# Editing a three-helix minibinder against a Nonlabens sorting domain

A phenylalanine on a beta strand marked the centre of this site, with a leucine-bearing loop and a pair of lysines nearby. It belonged to the target, a secretion system C-terminal sorting domain-containing protein from Nonlabens.

Target sequence: MKILILSFLLGVMGFSSNAIPLEQPTTVHFQLVQKPEKMTLLANPIKDGTLKLSFEHVRSESVNVVIINSLGKRVFESKRSLNNQTQVFDVSSLASGIYFLRVNTDQSNFVKKLIVQ

Starting binder: DEDAELRRRLRILADLFRELRRNNGDEEDVREIAAAFFREFEQEAKRRGDPDELRLFERLFRAVERD

Modelled complex:
């Protein structure tokens, strides 16, 4: 109950204030910075036992993919060479439920919610 | 030995929640996974009747509630 009330107040304050853009134009600064690595989970929930990941600006030769169940146990691990932007994994052995998806590159550690149906 | 494994799982979970929050910034996802974790963990702890697992549940719940 108390946590629910706090979450409601935060949401209302955010909407009421119309998030004011605090960013200023810093065009020169952006020209000198490498684009951050990005990973996108393309299909969530998974309904066909197929995990699809998209990578942008990733400079590593490979990635390590780990799925951890809600109890902290590792239930899937695969290392994959990044030959193209999209990588596909067979995770049909996973029971339906909610999981952590952890993906590591040489420079980044991505963690996302994964739902298996 | 079992205490060491419990601490390892606790560290793994704590790291995962921290990184989920840092990588996405979506508090709804964090709350949803935390709720699922606590539901499943509580059910497993009750079936086993293991007081050490119940203490772990309490510590993890308090850590998530602080954030």
């Amino acid at each position: 109950m108390k946590i629910l009330i706090l979450s409601f107040l935060l949401g209302v304050m955010g909407f009421s204030s119309n998030a004011i853009p605090l960013e200023q134009p810093t065009t020169v600064h952006f020209q000198l910075v490498q684009k951050p690595e990005k990973m996108t989970l393309l299909a969530n929930p998974i309904k066909d036992g197929t995990l699809k990941l998209s990578f942008e600006h990733v400079r590593s030769e490979s990635v390590n993919v780990v799925i951890i169940n809600s109890l902290g146990k590792r239930v899937f691990e695969s290392k994959r060479s990044l030959n193209n932007q999209t990588q596909v994994f067979d995770v049909s052995s996973l029971a339906s439920g909610i999981y952590f998806l952890r993906v590591n590159t040489d420079q980044s550690n991505f963690v996302k919610k994964l739902i298996v149906q | 030995d079992e205490d060491a494994e419990l601490r390892r799982r606790l560290r793994i979970l704590a790291d995962l929640f921290r990184e989920l929050r840092r990588n996405n910034g979506d508090e709804e996802d964090v709350r949803e996974i935390a709720a699922a974790f606590f539901r499943e963990f509580e059910q497993e702890a009750k079936r086993r009747g293991d007081p050490d697992e119940l203490r772990l549940f309490e510590r993890l719940f308090r850590a998530v509630e602080r954030d």

Every structure and binding outcome here was computed, not measured. Each step edited the best design so far, called the reference. Residues numbered 68 and above are the target's, and lower numbers are the binder's unless stated otherwise.

At the start, the binder's Leu16 and Phe17 in helix 1 and Ile33 in helix 2 surrounded that central phenylalanine, Phe100. Helix 2 also reached the target loop at Ser70 and Leu71, and formed salt bridges to Lys113 through Asp29 and Glu32.

## Step 1: N23S, F41L, E65R

The N23S, F41L, E65R variant was predicted to associate about as readily as the reference, which stayed. In helix 1, Ser23 hydrogen-bonded to the backbone of Val111 instead of Asn109. In helix 2, Leu41 only grazed Leu71, where phenylalanine had packed. Position 65 in helix 3 remained off the interface. New contacts from Phe38 and Phe57 to the target's Leu9 and Ile5 brought no net gain.

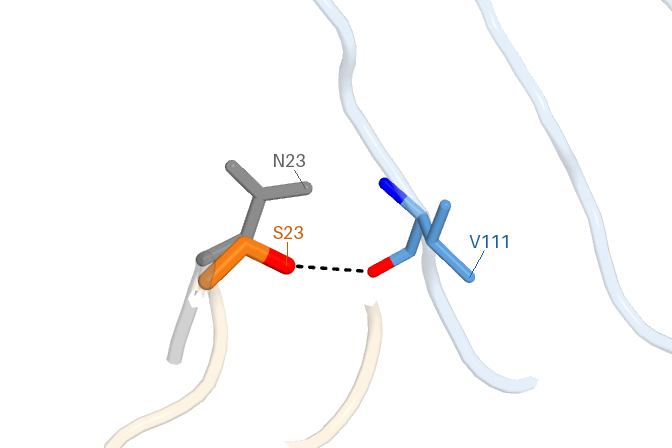
N23S beside target Val111, with the old binder overlaid on the new pose (old side chain gray, new orange, target residues blue). In every panel, a dashed line is a polar contact in that particular model; a bond that most other predictions lack is treated as absent in the text.

## Step 2: N23Q, I33V, E44F

The N23Q, I33V, E44F mutant was expected to bind more avidly, and became the reference. The longer Gln23 hydrogen-bonded to the backbones of both Asn109 and Val111 and rested against Phe110. Val33 kept isoleucine's partners. In helix 2, Phe44 covered Leu71, a nonpolar side chain that glutamate had hardly reached. Either improved contact could have helped, but no edit was tested alone.

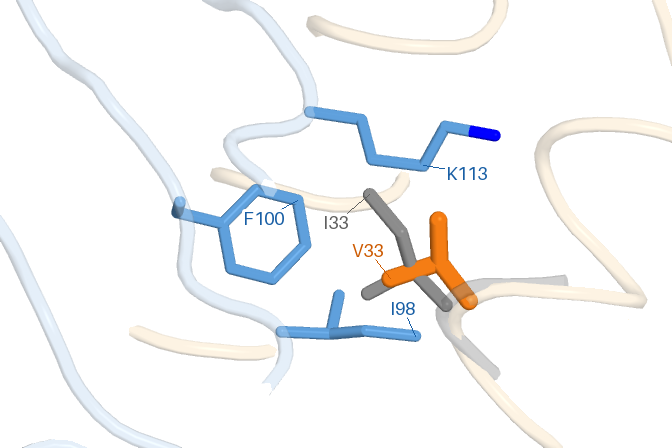
I33V with target Ile98, Phe100 and Lys113.

## Step 3: E40A

With E40A, modelled binding appeared diminished, and the edit was dropped. Glu40 in helix 2 had touched and hydrogen-bonded to Ser70. Alanine, short and nonpolar, made no lasting contact, and the binder adopted a different pose. The glutamate therefore probably helped position helix 2 against the loop.

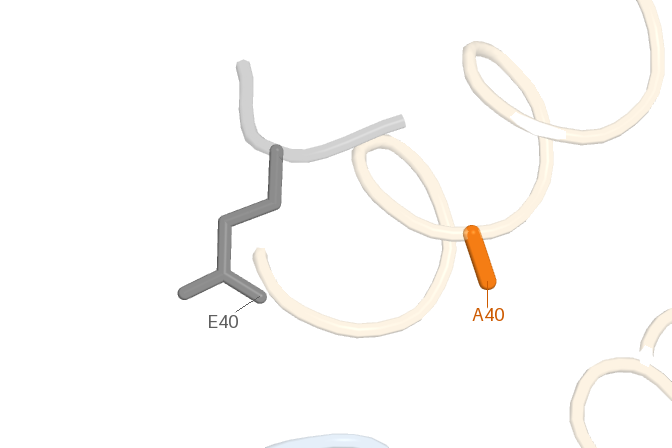
E40A, with the old binder overlaid on the new pose and no target residue near enough to draw.

## Step 4: L16A, Q23H, F37Y

The predicted effect of L16A, Q23H and F37Y was strongly detrimental, and none was kept. No reliable pose emerged, leaving only the old contacts to reason from. Leu16 had touched Ile68, Phe100, Arg102 and Val111, a patch alanine could hardly cover. Histidine may have disrupted Gln23's backbone bonds, while tyrosine added a hydroxyl where Phe37 of helix 2 had nestled between loop and strand.

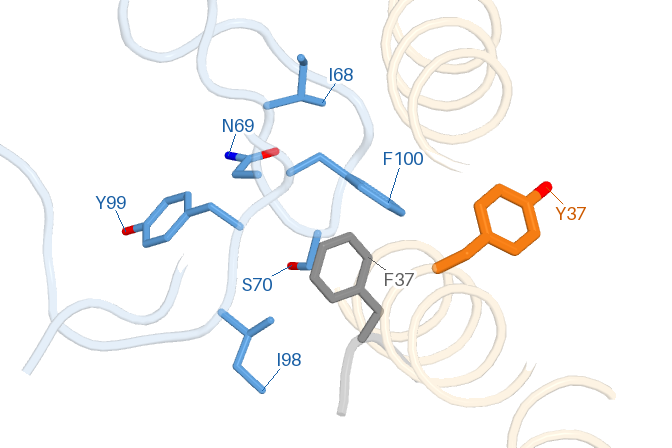
F37Y overlaid on the earlier pose, near target Asn69, Ser70, Ile98 and Phe100.

## Step 5: L13F, E19Q, F41L

With L13F, E19Q and F41L, affinity was expected to fall sharply, so the reference stood. In helix 1, Phe13 kept Phe100 but traded Gly72 for Ser70 and Leu71, and Gln19 added a hydrogen bond to Asn109. The pose shifted, Leu41 lost Leu71, and Leu16 lost Arg102 and Val111. The bulkier ring at 13 may have levered helix 1 aside, although it was not tested separately.

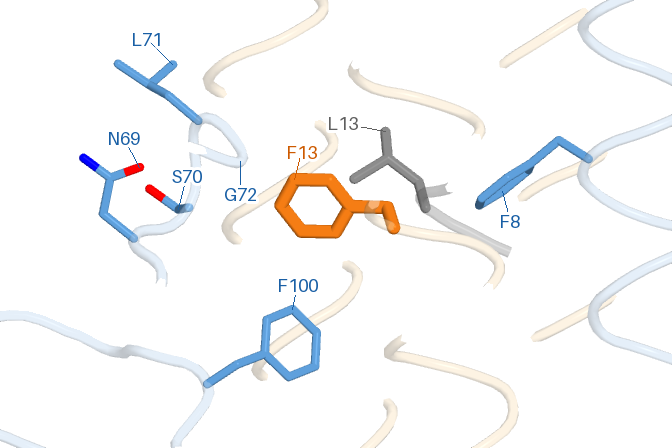
L13F near target Ser70, Leu71, Gly72 and Phe100, with the old binder overlaid on the new pose.

## Step 6: F41W

The F41W variant was predicted to associate more readily, and became the reference. Phe41 had leaned on Leu71. In a shifted pose, Trp41 hydrogen-bonded to the backbone of Ser70. Tryptophan offers both an aromatic surface and an NH donor, which plausibly suited a loop presenting a leucine beside backbone carbonyls.

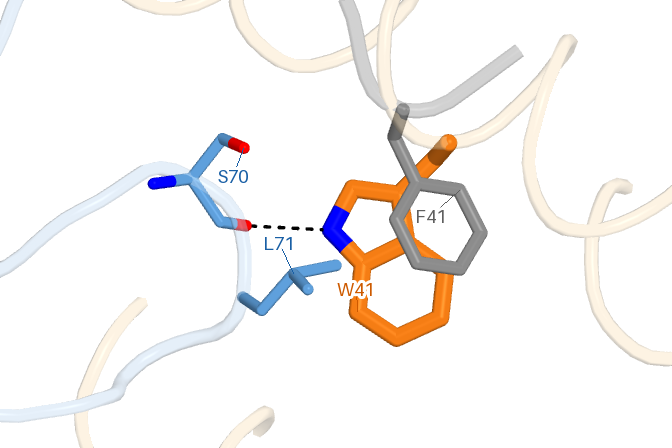
F41W with target Ser70 and Leu71.

## Step 7: L56E

The L56E mutant was expected to bind much as the reference did, and was not adopted. Neither residue at this helix 3 position engaged the target, which probably explains why the added charge mattered little.

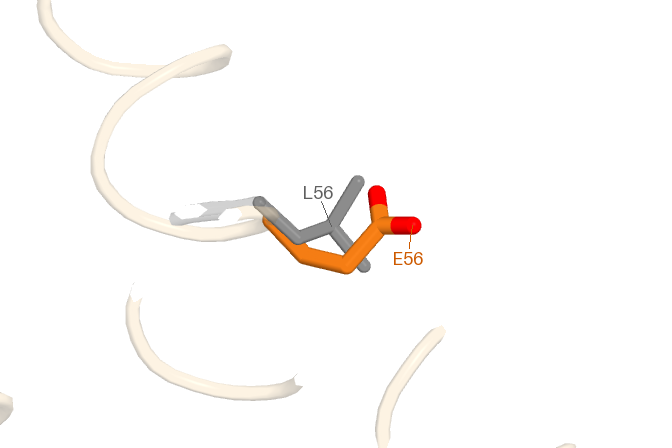
L56E, with no target residue near enough to draw.

## Step 8: E19Q

In the presence of E19Q, computed binding appeared essentially unaffected, so Glu19 stayed. Glutamine kept the Val111 contact and added a hydrogen bond to Asn109. As the pose shifted, Asn24 also bonded to Lys112 and the Val111 backbone. New hydrogen bonds often merely replace bonds to water, as these may have done.

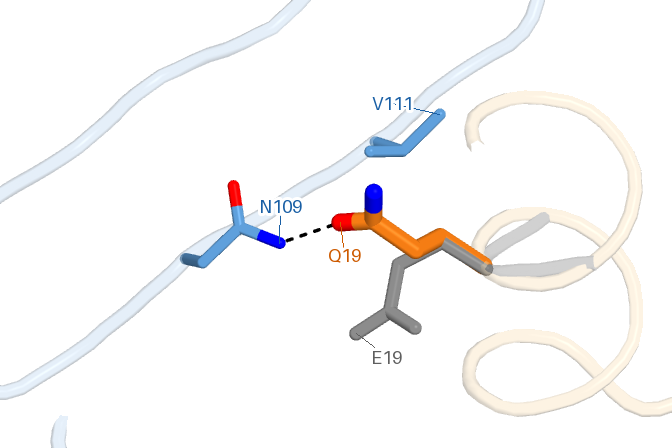
E19Q with target Asn109 and Val111.

## Step 9: E19T, F37Y, E40D

The modelled effect of E19T, F37Y and E40D was severely detrimental, and the set was discarded. The binder could not be placed with confidence. Threonine may have weakened Glu19's contact with Val111, aspartate may have fallen short of Ser70, and tyrosine may have crowded Phe37's niche among Asn69, Ser70, Ile98 and Phe100.

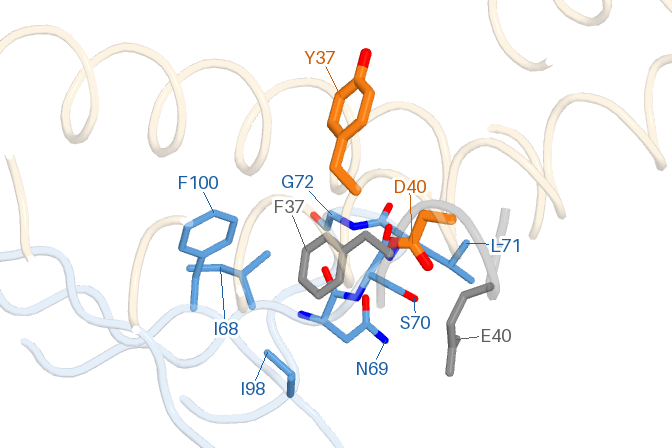
F37Y and E40D overlaid on the earlier pose, near target Asn69, Ser70, Ile98 and Phe100.

## Step 10: F17Y, L20F, F57I

With F17Y, L20F and F57I, predicted affinity stayed roughly put, as did the reference. In helix 1, Tyr17 still met Phe100, and Phe20 added Lys113 to leucine's partners, Phe100, Val111 and Lys112. Position 57 in helix 3 held no contact. The pose shifted and Val33 and Ala36 left Ile98, perhaps cancelling any gain.

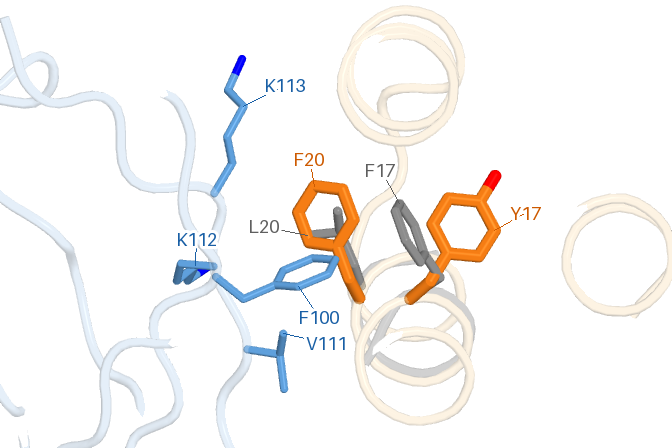
L20F and F17Y with target Phe100, Val111, Lys112 and Lys113.

## Step 11: F17Y, Q23E, E40P

The F17Y, Q23E, E40P variant was predicted to associate less readily, and was set aside. Tyr17 now only brushed Phe100. Glu23 kept the backbone bond to Val111 but lost the one to Asn109, consistent with losing glutamine's amide donor. Pro40 touched Ser70 without hydrogen-bonding to it and may also have strained helix 2.

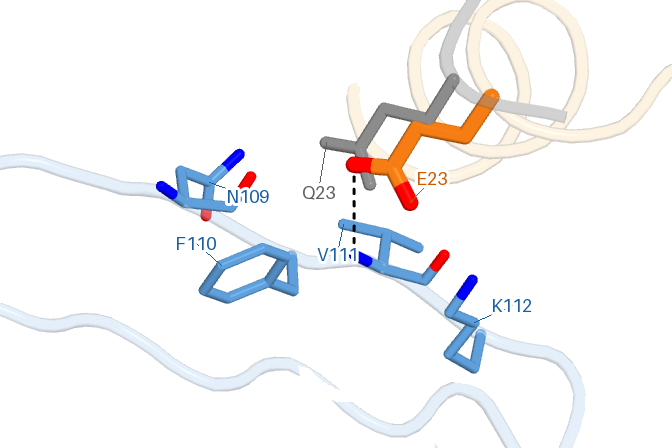
Q23E with target Asn109, Phe110, Val111 and Lys112.

## Step 12: L20S, E40A

The L20S, E40A mutant was expected to bind far less avidly, and was rejected. It gave no trustworthy pose. E40A alone had cost less in an earlier reference, suggesting that small, polar serine did further harm by giving up Leu20's packing against Phe100, Val111 and Lys112.

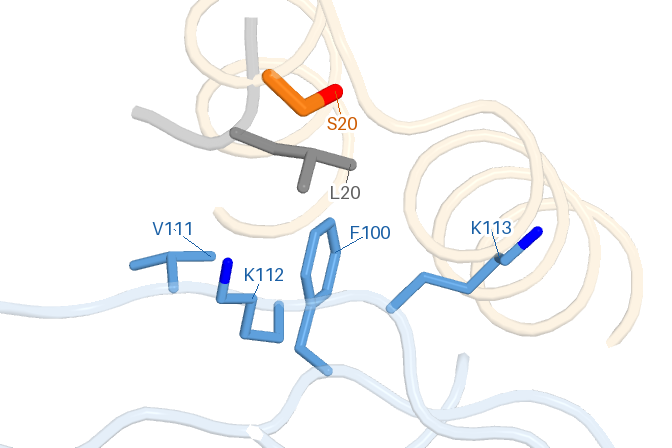
L20S overlaid on the earlier pose, near target Phe100, Val111, Lys112 and Lys113.

## Step 13: L16I, E32L, E40H

With L16I, E32L and E40H, modelled binding appeared greatly diminished, and the reference held. The pose was too uncertain to interpret. Leucine could not reproduce Glu32's salt bridge to Lys113, histidine may have missed Ser70, and isoleucine may have fitted Leu16's patch poorly.

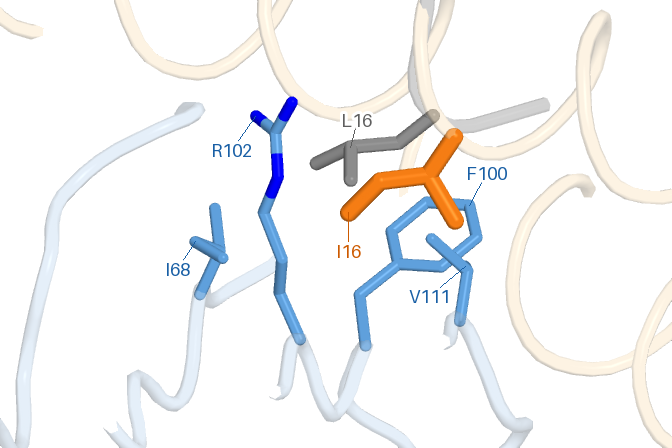
L16I overlaid on the earlier pose, near target Ile68, Phe100, Arg102 and Val111.

## Step 14: F17W, Q23K, V33Y

The computed effect of F17W, Q23K and V33Y was strongly detrimental, and none was retained. No dependable complex was found. Phe17 and Val33 had both abutted Phe100, so enlarging them together may have overfilled the centre. Lysine also lacked the amide with which Gln23 could both donate and accept hydrogen bonds.

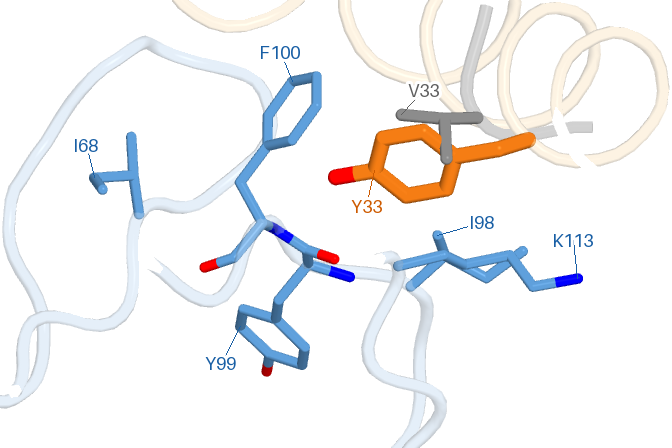
V33Y overlaid on the earlier pose, near target Ile98, Phe100 and Lys113.

## Step 15: E27G, D50N

With E27G and D50N, affinity was predicted to increase, and both joined the reference. These binder loop positions had no stable target contact before or after, so contacts did not explain the gain. Easier turns or reduced negative charge were possible causes.

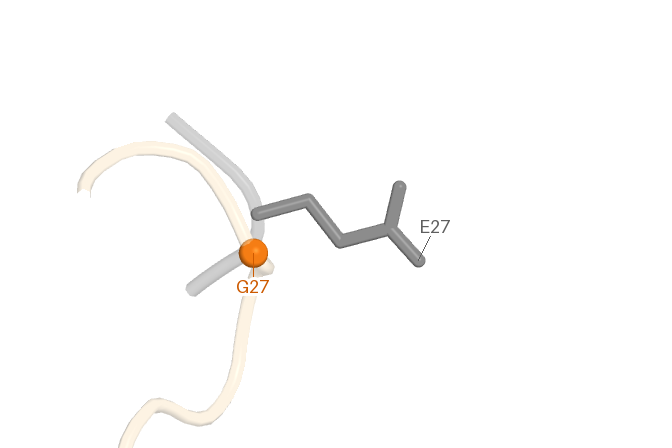
E27G, with no target residue near enough to draw.

## Step 16: R9W, L16M, L20N

The R9W, L16M, L20N variant was predicted to associate far less readily, and was dropped. Its placement was unresolved. Arg9 in helix 1 had lain against Leu71 and Gly72, while both leucines had covered Phe100 and Val111. Polar asparagine probably suited that greasy patch poorly, though the reshaped side chains at 9 and 16 could have contributed.

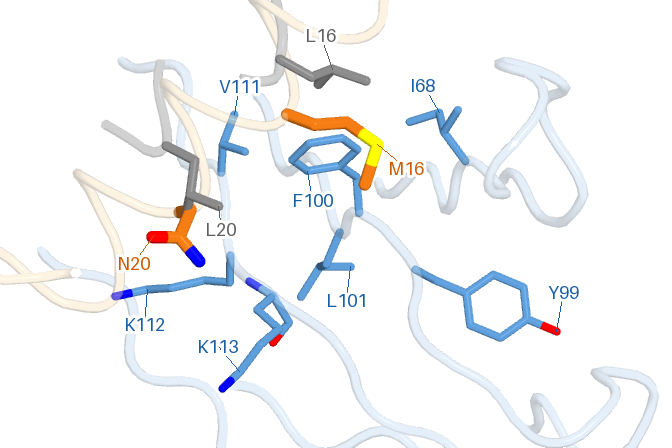
L16M and L20N overlaid on the earlier pose, near target Ile68, Phe100, Val111 and Lys112.

## Step 17: A14G, D52E, E53L

The A14G, D52E, E53L mutant was expected to bind more avidly, and became the reference. Position 14 in helix 1 and positions 52 and 53 in helix 3 lacked persistent target contacts in both designs, so the interface offered no explanation.

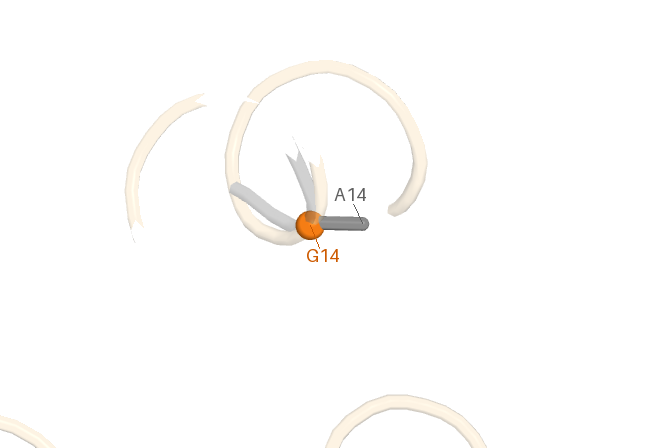
A14G, with no target residue near enough to draw.

## Step 18: L16I, F44Y

In the presence of L16I and F44Y, predicted binding appeared diminished, and neither was kept. Ile16 retained Ile68 and Phe100 but lost Arg102 and Val111, whereas Tyr44 met Leu71 as phenylalanine had. This pointed tentatively to isoleucine, which branches closer to the backbone than leucine and fills space differently.

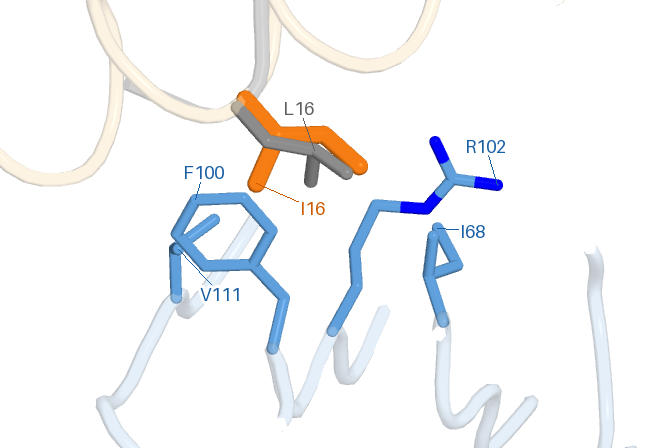
L16I with target Ile68, Phe100, Arg102 and Val111.

## The resulting design

The best design came from step 17 and was predicted to bind far better than the start. It carried A14G, N23Q, E27G, I33V, F41W, E44F, D50N, D52E and E53L.

Final binder: DEDAELRRRLRILGDLFRELRRQNGDGEDVREVAAAFFREWEQFAKRRGNPELLRLFERLFRAVERD

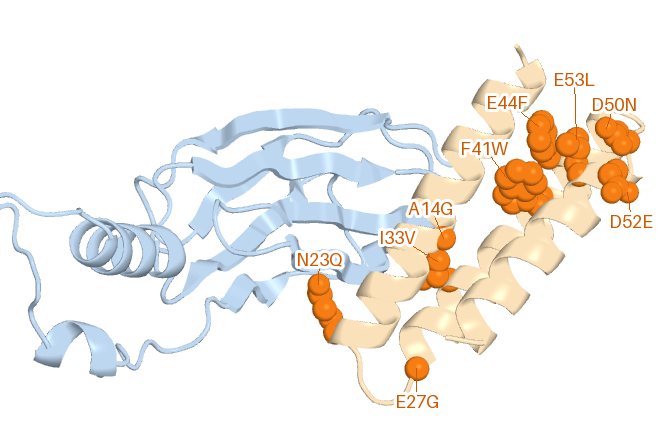
The whole final complex, with the target pale blue, the binder pale orange and side chains that differ from the start as orange spheres.

## What this target wants

The predictions favored a closely fitted nonpolar core around the target's Phe100: binder leucines at 13, 16 and 20, phenylalanines at 17 and 37, and a compact valine at 33. Tyr17 and Phe20 were tolerated together. Around that core, they favored Gln23 for bonding to the strand backbone, Glu40 beside Ser70, and the aromatics Trp41 and Phe44 at the Ser70–Leu71 loop. Acidic residues at 29 and 32 remained paired with Lys113, though neither was tested alone.

The predictions disfavored alanine at 40. They also disfavored combinations that replaced Leu16, made position 20 small and polar, enlarged 13 or 33, or put tyrosine at 37, although the blame in those cases could not be assigned to single edits.